The starting design is a 116-residue nanobody directed at trafficking protein particle complex subunit 2-like protein. It sits against a target helix, which it meets with all three of its CDR loops. Every structure and outcome here is computed, and none has been confirmed by experiment.

Target sequence: MAVCIAVIAKENYPLYIRSVPTENELKFHYTVHTSLDVVDEKISAMGKALVDQRELYLGLLYPTEDYKVYGYVTNSKVKFVMVVDSSNTALRDNEIRSMFRKLHNSYTDIMCNPFYNPGDRIHSRAFDTMVNSMMMQVC

Starting nanobody: QLQLVESGGGLVQAGGSMRLSCAASGSSSSSNHGWHRQAPGKQRELVAAIIRGLLLYDDSVKGRFTISRDNTKNTVYLQMNSLKVEDTAVYYCARLDLSGGPQFYWGQGTQVTVSS

A model of the two together, with the target as the first chain:
């Protein structure tokens, strides 16, 4: 499953970031924020035209020795970043797409809450539960 | 080819200060800079980074260490204040270049020893 999941504001600050408890959190912050260079590159390559579902899903942003980093961008320019352990060969592209669609749907539910201020950090038990189901529990 | 060289390490008393420098030679457009350290018998760990202008610090060094850069000298610094014995390690500078695929560049390392 995923080892880190992040939601990044249009302005590139984190709205939500969660990583497995057995790893240094700074390492995942580093990985997530560096991956935004690739997100920007892919968005620029798409141009301004409206596109199908593939425009939202950016695919593999880059691999490292330890991790594979995947990206997704909403029409409002909020970015979802997912870090997967490189040794995990069970997660295929379709599974990653499905996980991003679940993230997007849950994010949209939060935005429909009239008490949520856009740009605020995400504080939702339902969102946390959904993210936890996507992440492997490691002791 | 990008080459990184650390300097500024040495022996310092606990509570003291030290500034490490990382000079780069060669061309790179990367804005992703980091300092790592490796204590004896431990894995190398990220200590501080500048990522797209965002400053990141390990909790153990927050408030004591400051990462900065001088673009005119192509140099990245680590200012270390209020040093503790547990800060003793070999410090490595690193740069992540994502053009043409991700590539890490590492310096040779500089020893920092904090005595009590």
């Amino acid at each position: 499953m995923a080892v880190c999941i992040a939601v990044i504001a249009k302005e590139n600050y984190p709205l939500y970031i969660r990583s497995v408890p057995t790893e240094n959190e700074l390492k995942f912050h580093y990985t997530v924020h560096t991956s935004l260079d690739v997100v920007d590159e892919k968005i620029s390559a798409m141009g301004k035209a409206l596109v199908d579902q593939r425009e939202l899903y950016l695919g593999l942003l880059y691999p490292t020795e330890d991790y594979k980093v995947y990206g997704y961008v909403t029409n409002s320019k909020v970015k979802f970043v997912m870090v997967v352990d490189s040794s995990n060969t069970a997660l295929r592209d379709n599974e990653i797409r499905s996980m991003f669609r679940k993230l997007h749907n849950s994010y949209t539910d939060i935005m429909c809450n009239p008490f949520y201020n856009p740009g605020d950090r995400i504080h939702s038990r339902a969102f946390d539960t959904m993210v936890n189901s996507m992440m492997m529990q490691v002791c | 080819q990008l080459q990184l060289v650390e300097s500024g390490g040495g022996l310092v008393q606990a509570g003291g200060s030290m500034r490490l420098s990382c000079a780069a030679s060669g061309s790179s457009s990367s804005s992703n800079h980091g300092w790592h350290r490796q204590a004896p018998g431990k894995q190398r760990e990220l200590v501080a980074a500048i990522i797209r202008g965002l400053l990141l610090y390990d909790d153990s060094v927050k408030g004591r260490f400051t990462i900065s850069r001088d673009n005119t000298k192509n140099t990245v610094y680590l200012q270390m204040n209020s040093l503790k014995v547990e800060d003793t390690a070999v410090y490595y500078c690193a740069r992540l270049d994502l053009s043409g695929g991700p590539q890490f560049y590492w310096g040779q390392g500089t020893q920092v020893t904090v005595s009590s």

Numbering runs sequentially along each chain, without an antibody scheme. Binder L46, A49, I51, L54, L56 and F104 cover target L26, H29, Y30, H33 and T34, while binder D58 hydrogen-bonds to target N24. Further along, binder N32 hydrogen-bonds to target D37, and binder R52 forms salt bridges with D37 and D40. Binder L96, L98 and P102 meet a patch spanning target T34, D37, V38 and Y62. Each variant is built on the best design so far, called the template.

## Position 51

Problem: How would I51->V in CDR2 change the interaction with the target?

Solution: It is predicted to strengthen it. Valine touches target Y30, H33 and T34 just as isoleucine does, so the contacts alone do not explain the gain. The smaller hydrophobic side chain may fit more comfortably against the helix. V51 enters the template.

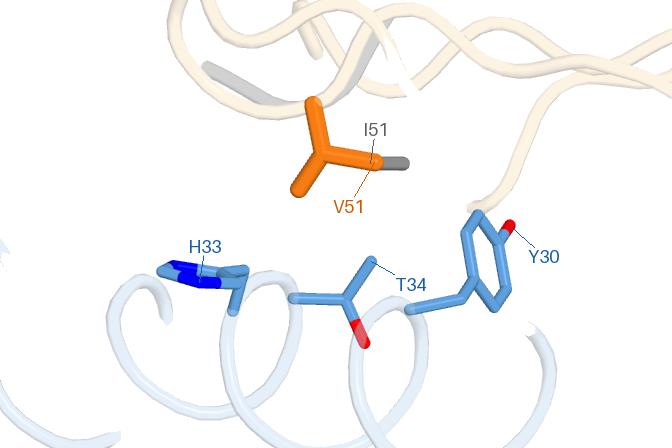
I51->V beside target Y30, H33 and T34, with the old side chain gray, the new one orange and target residues blue. Each close-up shows one of several predicted models, with close polar atoms joined by dashes; the text counts only contacts that most of the models share.

## Position 56

Problem: What happens to binding in the L56->W variant?

Solution: Predicted binding drops sharply. This CDR2 leucine rests on target L26 and Y30, whereas the tryptophan variant cannot be placed reliably on the target. The site may be particular about side-chain shape. L56 stays.

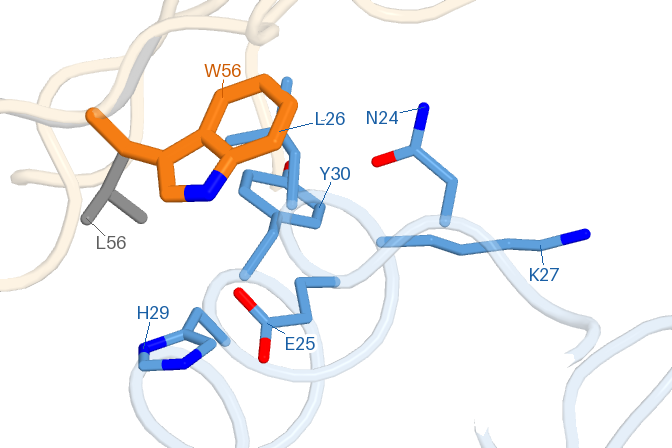
L56->W laid onto the template's pose, near target L26, H29 and Y30.

## Position 99

Problem: Would S99->L in CDR3 compromise the binder's hold on the target?

Solution: Unlikely; the hold is predicted to tighten. Serine only grazes target E41, while leucine lies against it. Glutamate has a nonpolar stretch behind its charged tip, which leucine may cover. L99 is carried forward.

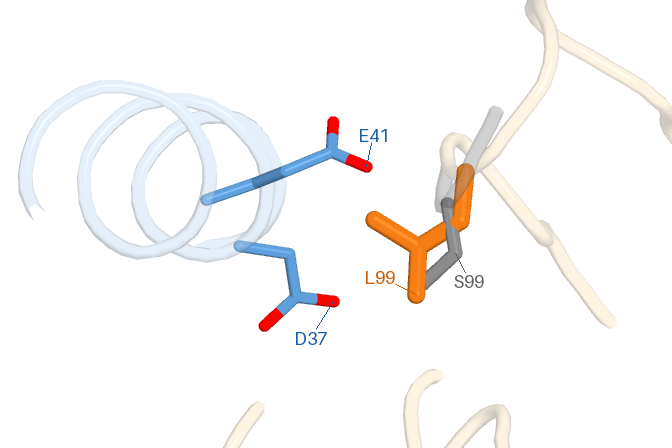
S99->L beside target D37 and E41.

## Position 99 again

Problem: Does L99->Y weaken or strengthen the association with the target?

Solution: It weakens the modelled association. Tyrosine still contacts target E41, but the hydrogen bond from binder D58 to target N24 disappears. The ring may shift the binder, although the contacts leave the cause uncertain. The template keeps L99.

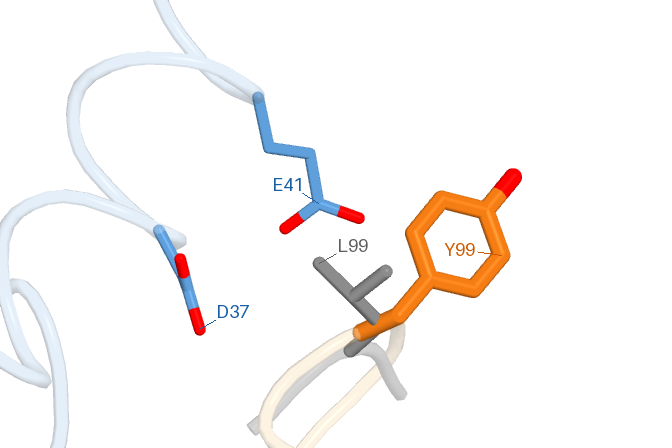
L99->Y beside target D37 and E41.

## Positions 33 and 96

Problem: Would a binder with H33->T in CDR1 and L96->T in CDR3 bind better or worse than the template?

Solution: Better, by prediction. Binder L96 contacts target Y30 and T34; T96 stays against Y30 and hydrogen-bonds to it. Binder H33 has no steady contact, and T33 only brushes Y30. The binder also gains a backbone hydrogen bond between its N32 and target Y30, while its L56 leaves Y30 and its D58 loses the bond to target N24.

Tyrosine offers a hydroxyl as well as a ring, so polar partners may suit it, but neither substitution can be credited alone. Both join the template.

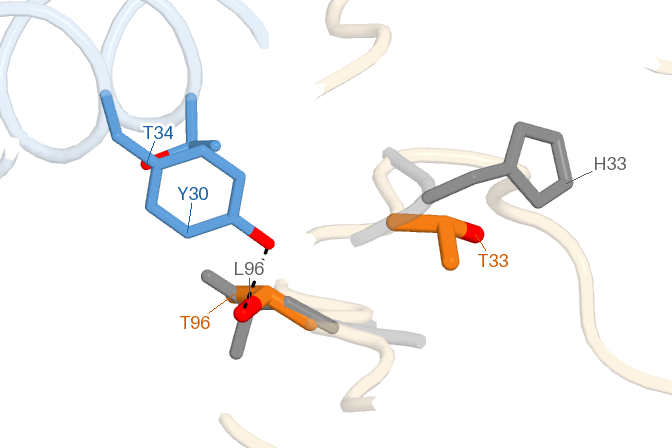
Binder H33->T and L96->T near target Y30 and T34.

## Positions 33 and 34

Problem: Would T33->V with G34->I in the binder's CDR1 be a gain or a loss for binding?

Solution: A large predicted loss. Both original residues only skim target Y30, and the variant yields no dependable complex. Isoleucine may crowd a space that glycine leaves open, though its effect cannot be separated from valine's. Neither is kept.

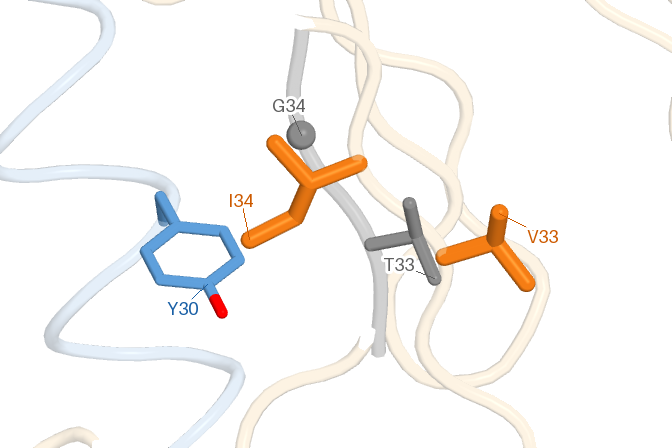
Binder T33->V and G34->I near target Y30.

## Position 32

Problem: How would N32->T in CDR1 change the interaction?

Solution: It is expected to weaken it greatly. Threonine retains contact with target T34 and a hydrogen bond to D37, but touches Y30 without the backbone hydrogen bond. Binder T96 also loses Y30, and binder L98 leaves target Y62. Branching close to the backbone may disturb the bonding around Y30. N32 stays.

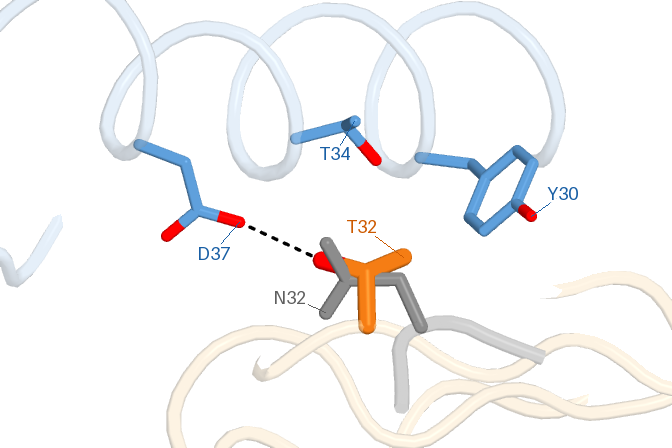
N32->T beside target Y30, T34 and D37.

## Positions 32 and 98

Problem: What happens to binding when N32->H is paired with L98->P in CDR3?

Solution: Predicted binding goes down. Histidine preserves the hydrogen bonds to target Y30 and D37, and proline keeps leucine's contacts with target T34, V38 and Y62 while adding D37. These contacts do not account for the decline, and either substitution could be responsible. The template is unchanged.

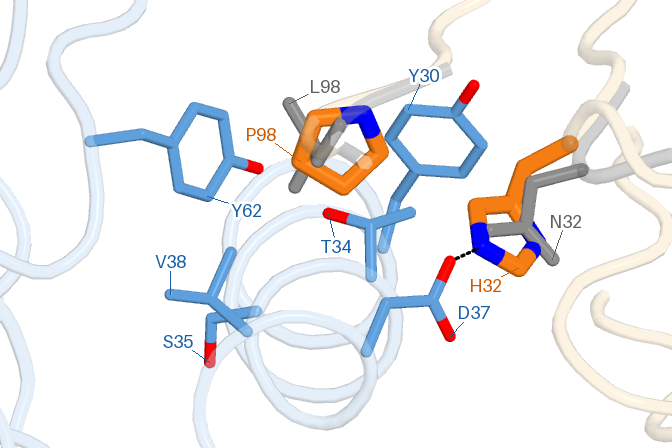
N32->H and L98->P among target Y30, T34, D37, V38 and Y62.

## Position 57

Problem: Would Y57->L in CDR2 compromise the binder's hold?

Solution: Unlikely; the computed hold stays about the same. Either side chain scarcely reaches target L26, suggesting a peripheral position. Binder L56 regains contact with target Y30 without evident benefit. The template retains Y57.

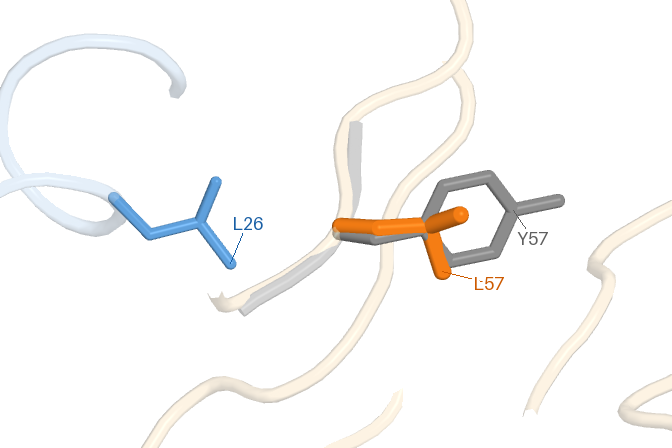
Y57->L near target L26.

## Positions 52 and 104

Problem: Does combining R52->Q in CDR2 with F104->H in CDR3 weaken or strengthen the association?

Solution: It greatly weakens the predicted association. Glutamine hydrogen-bonds to target N12 and D37, replacing arginine's salt bridges to D37 and D40 and its contact with L36. Binder position 104 trades contact with target Y62 for a hydrogen bond to Y30, while binder N32 loses its own bond to Y30. Losing the positive charge is a plausible cause, but this pair does not isolate it. Neither substitution is kept.

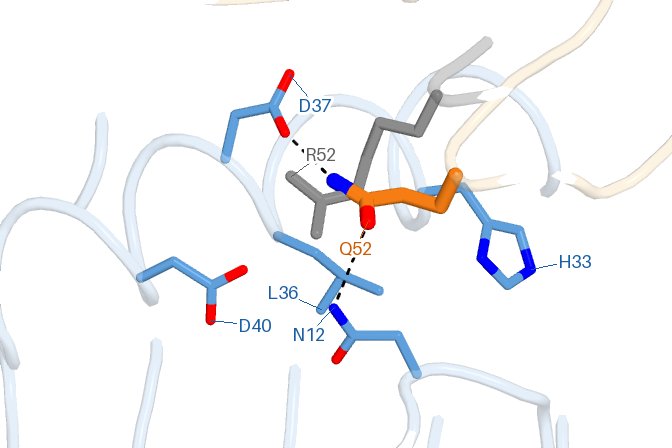
R52->Q beside target N12, L36, D37 and D40.

## Position 51 again

Problem: Would the V51->T variant bind better or worse than the template?

Solution: Far worse, according to the prediction. Threonine is close to valine in shape but replaces a methyl with a hydroxyl. It keeps target Y30 and H33 and loses T34, while binder R52 slips off target L36. Burying a polar group where both valine and isoleucine fit is probably costly. V51 stays.

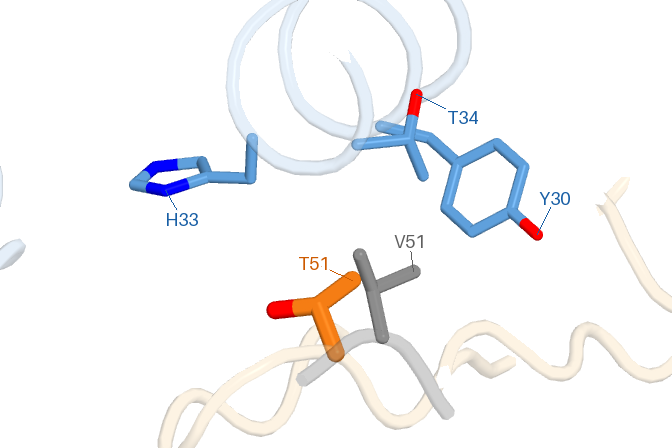
V51->T beside target Y30, H33 and T34.

## Position 56 again

Problem: Would L56->I be a gain or a loss for binding?

Solution: A large computed loss. In this template leucine lies against target L26 and H29; with isoleucine, no trustworthy arrangement emerges. The two are equal in size but branch at different carbons. Together with the tryptophan result, this suggests that leucine's shape matters beyond its hydrophobicity. L56 remains.

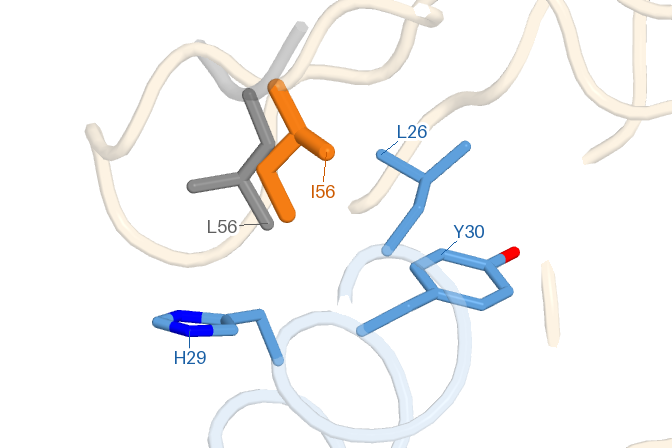
L56->I near target L26, H29 and Y30.

## Position 52

Problem: How would R52->L change the interaction?

Solution: It would markedly weaken the modelled interaction. Leucine still meets target L36 but cannot form salt bridges with D37 and D40. Binder N32 and T96 also lose their hydrogen bonds to target Y30. Nonpolar contact alone appears insufficient beside this acidic patch. R52 stays.

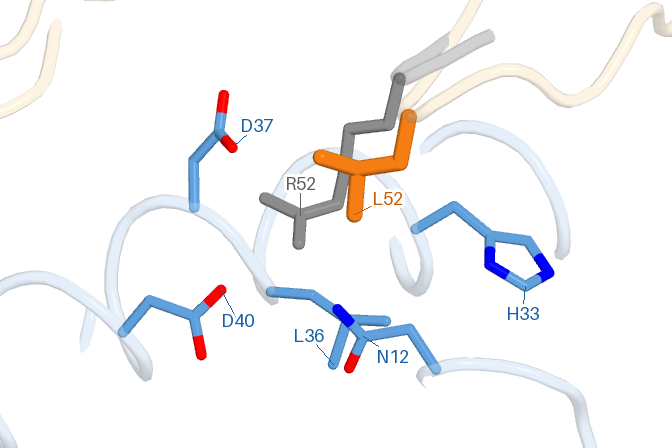
R52->L beside target L36, D37 and D40.

## Position 98

Problem: What happens to binding in the L98->F variant?

Solution: It is predicted to fall steeply. Phenylalanine keeps target T34, V38 and Y62 and adds D37. However, binder N32 and T96 lose their hydrogen bonds to target Y30, and N32 leaves T34. The ring may fit differently enough to displace its neighbours, so added local contact need not help. L98 stays.

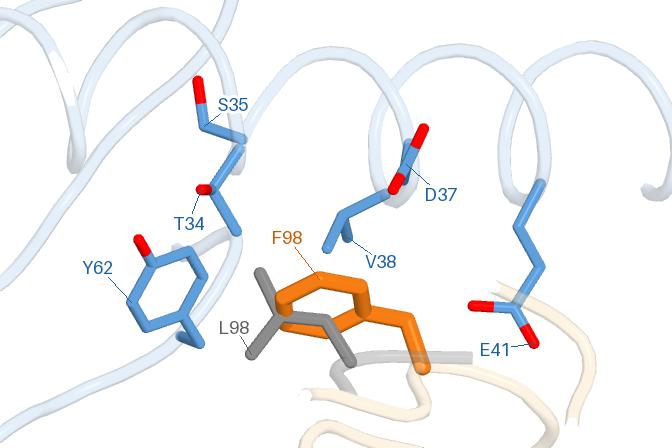
L98->F among target T34, D37, V38 and Y62.

## Positions 52 and 94

Problem: Would R52->E together with A94->V in CDR3 compromise the binder's hold?

Solution: Yes, the expected hold is severely compromised. The variant has no reliable placement, so its contacts are unknown. Glutamate would probably be repelled by target D37 and D40, arginine's partners. Binder A94 only grazes target Y30, but added bulk there could also contribute. Neither is carried forward.

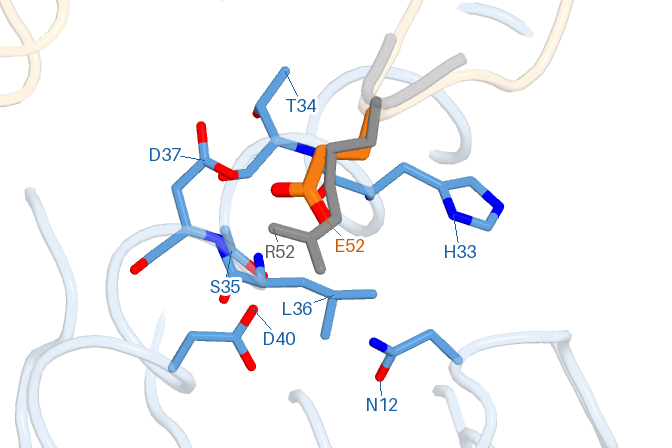
R52->E laid onto the template's pose, near target L36, D37 and D40.

## Position 52 again

Problem: Does R52->Y weaken or strengthen the association?

Solution: It strongly weakens the computed association. Tyrosine spreads over target N12, H33 and L36 and hydrogen-bonds to D37, but the salt bridges are gone. Binder N32 and V51 also lose target T34, and N32 no longer bonds to Y30. A neutral hydrogen bond seems a poor replacement for charge pairing here. R52 remains.

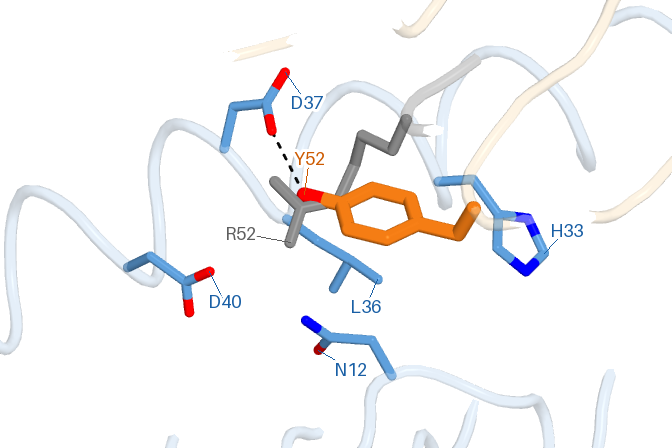
R52->Y among target N12, H33, L36, D37 and D40.

## Position 98 again

Problem: Would the L98->N variant bind better or worse than the template?

Solution: It is predicted to bind far worse. Asparagine hydrogen-bonds to the backbone of target D37 but gives up leucine's contacts with T34, V38 and Y62. As with phenylalanine, binder N32 and T96 lose their bonds to target Y30. The site probably needs both leucine's shape and its nonpolar surface. L98 is retained.

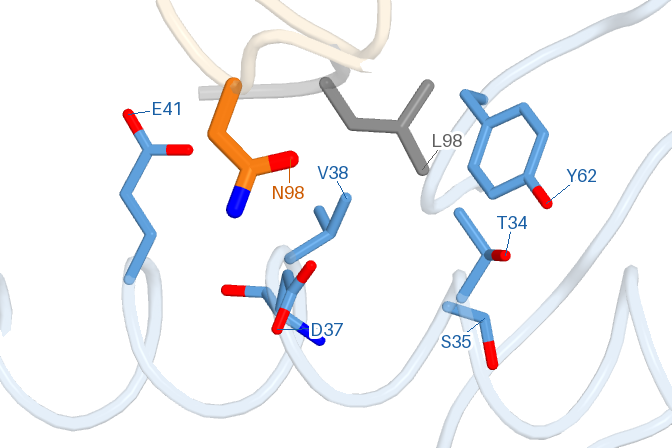
L98->N among target T34, D37, V38 and Y62.

## Position 102

Problem: Would P102->W in CDR3 be a gain or a loss for binding?

Solution: Neither; predicted binding is about the same. Proline lightly brushes target Y62 and P63, while tryptophan lies on L61, Y62 and P63 and hydrogen-bonds to the L61 backbone. Contact with target T34 passes from binder N32 to T96. The contacts do not reveal why the extra coverage brings no gain. P102 stays.

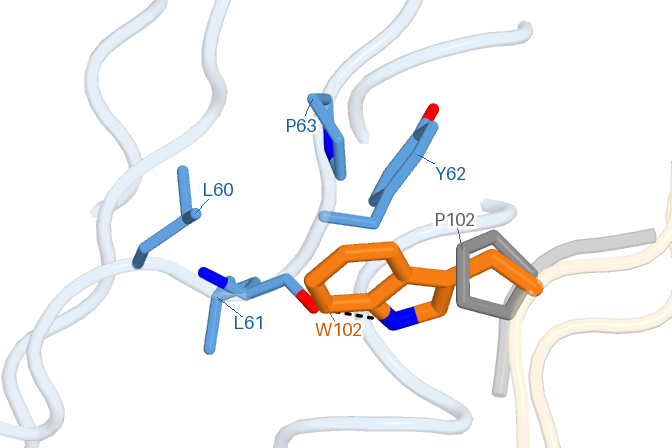
P102->W beside target L61, Y62 and P63.

## What the target favors

The best design overall carries binder substitutions H33->T, I51->V, L96->T and S99->L. It is predicted to bind far better than the starting design, with a confidently modelled interface.

Final nanobody: QLQLVESGGGLVQAGGSMRLSCAASGSSSSSNTGWHRQAPGKQRELVAAIVRGLLLYDDSVKGRFTISRDNTKNTVYLQMNSLKVEDTAVYYCARTDLLGGPQFYWGQGTQVTVSS

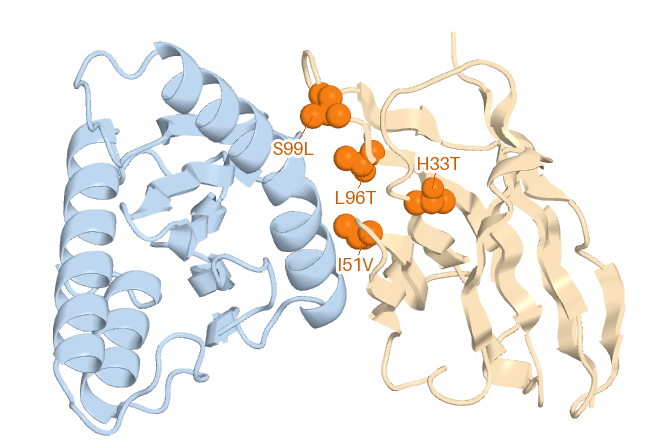
The final complex, with the target pale blue, the binder pale orange and side chains that differ from the start as orange spheres.

The predictions favor closely fitted nonpolar side chains along the helix. That means valine at binder 51 against target Y30, H33 and T34, leucine at binder 56 against target L26 and H29, and leucine at binder 98 against target T34, V38 and Y62. Leucine also fares best of those tried at binder 99, beside target D37 and E41. For polar contacts, they favor arginine at binder 52 opposite target D37 and D40, and asparagine at binder 32 bonding to target Y30 and D37. Threonine at binder 96, introduced only alongside T33, also bonds to target Y30.

The same predictions argue against removing or reversing the charge at binder 52, placing polar groups at 51 or 98, reshaping the leucine at 56, and putting aromatic rings at 98 or 99. Losing the hydrogen bonds to target Y30 repeatedly accompanies much weaker predicted binding, whereas the substitutions tried at binder 57 and 102 make little difference.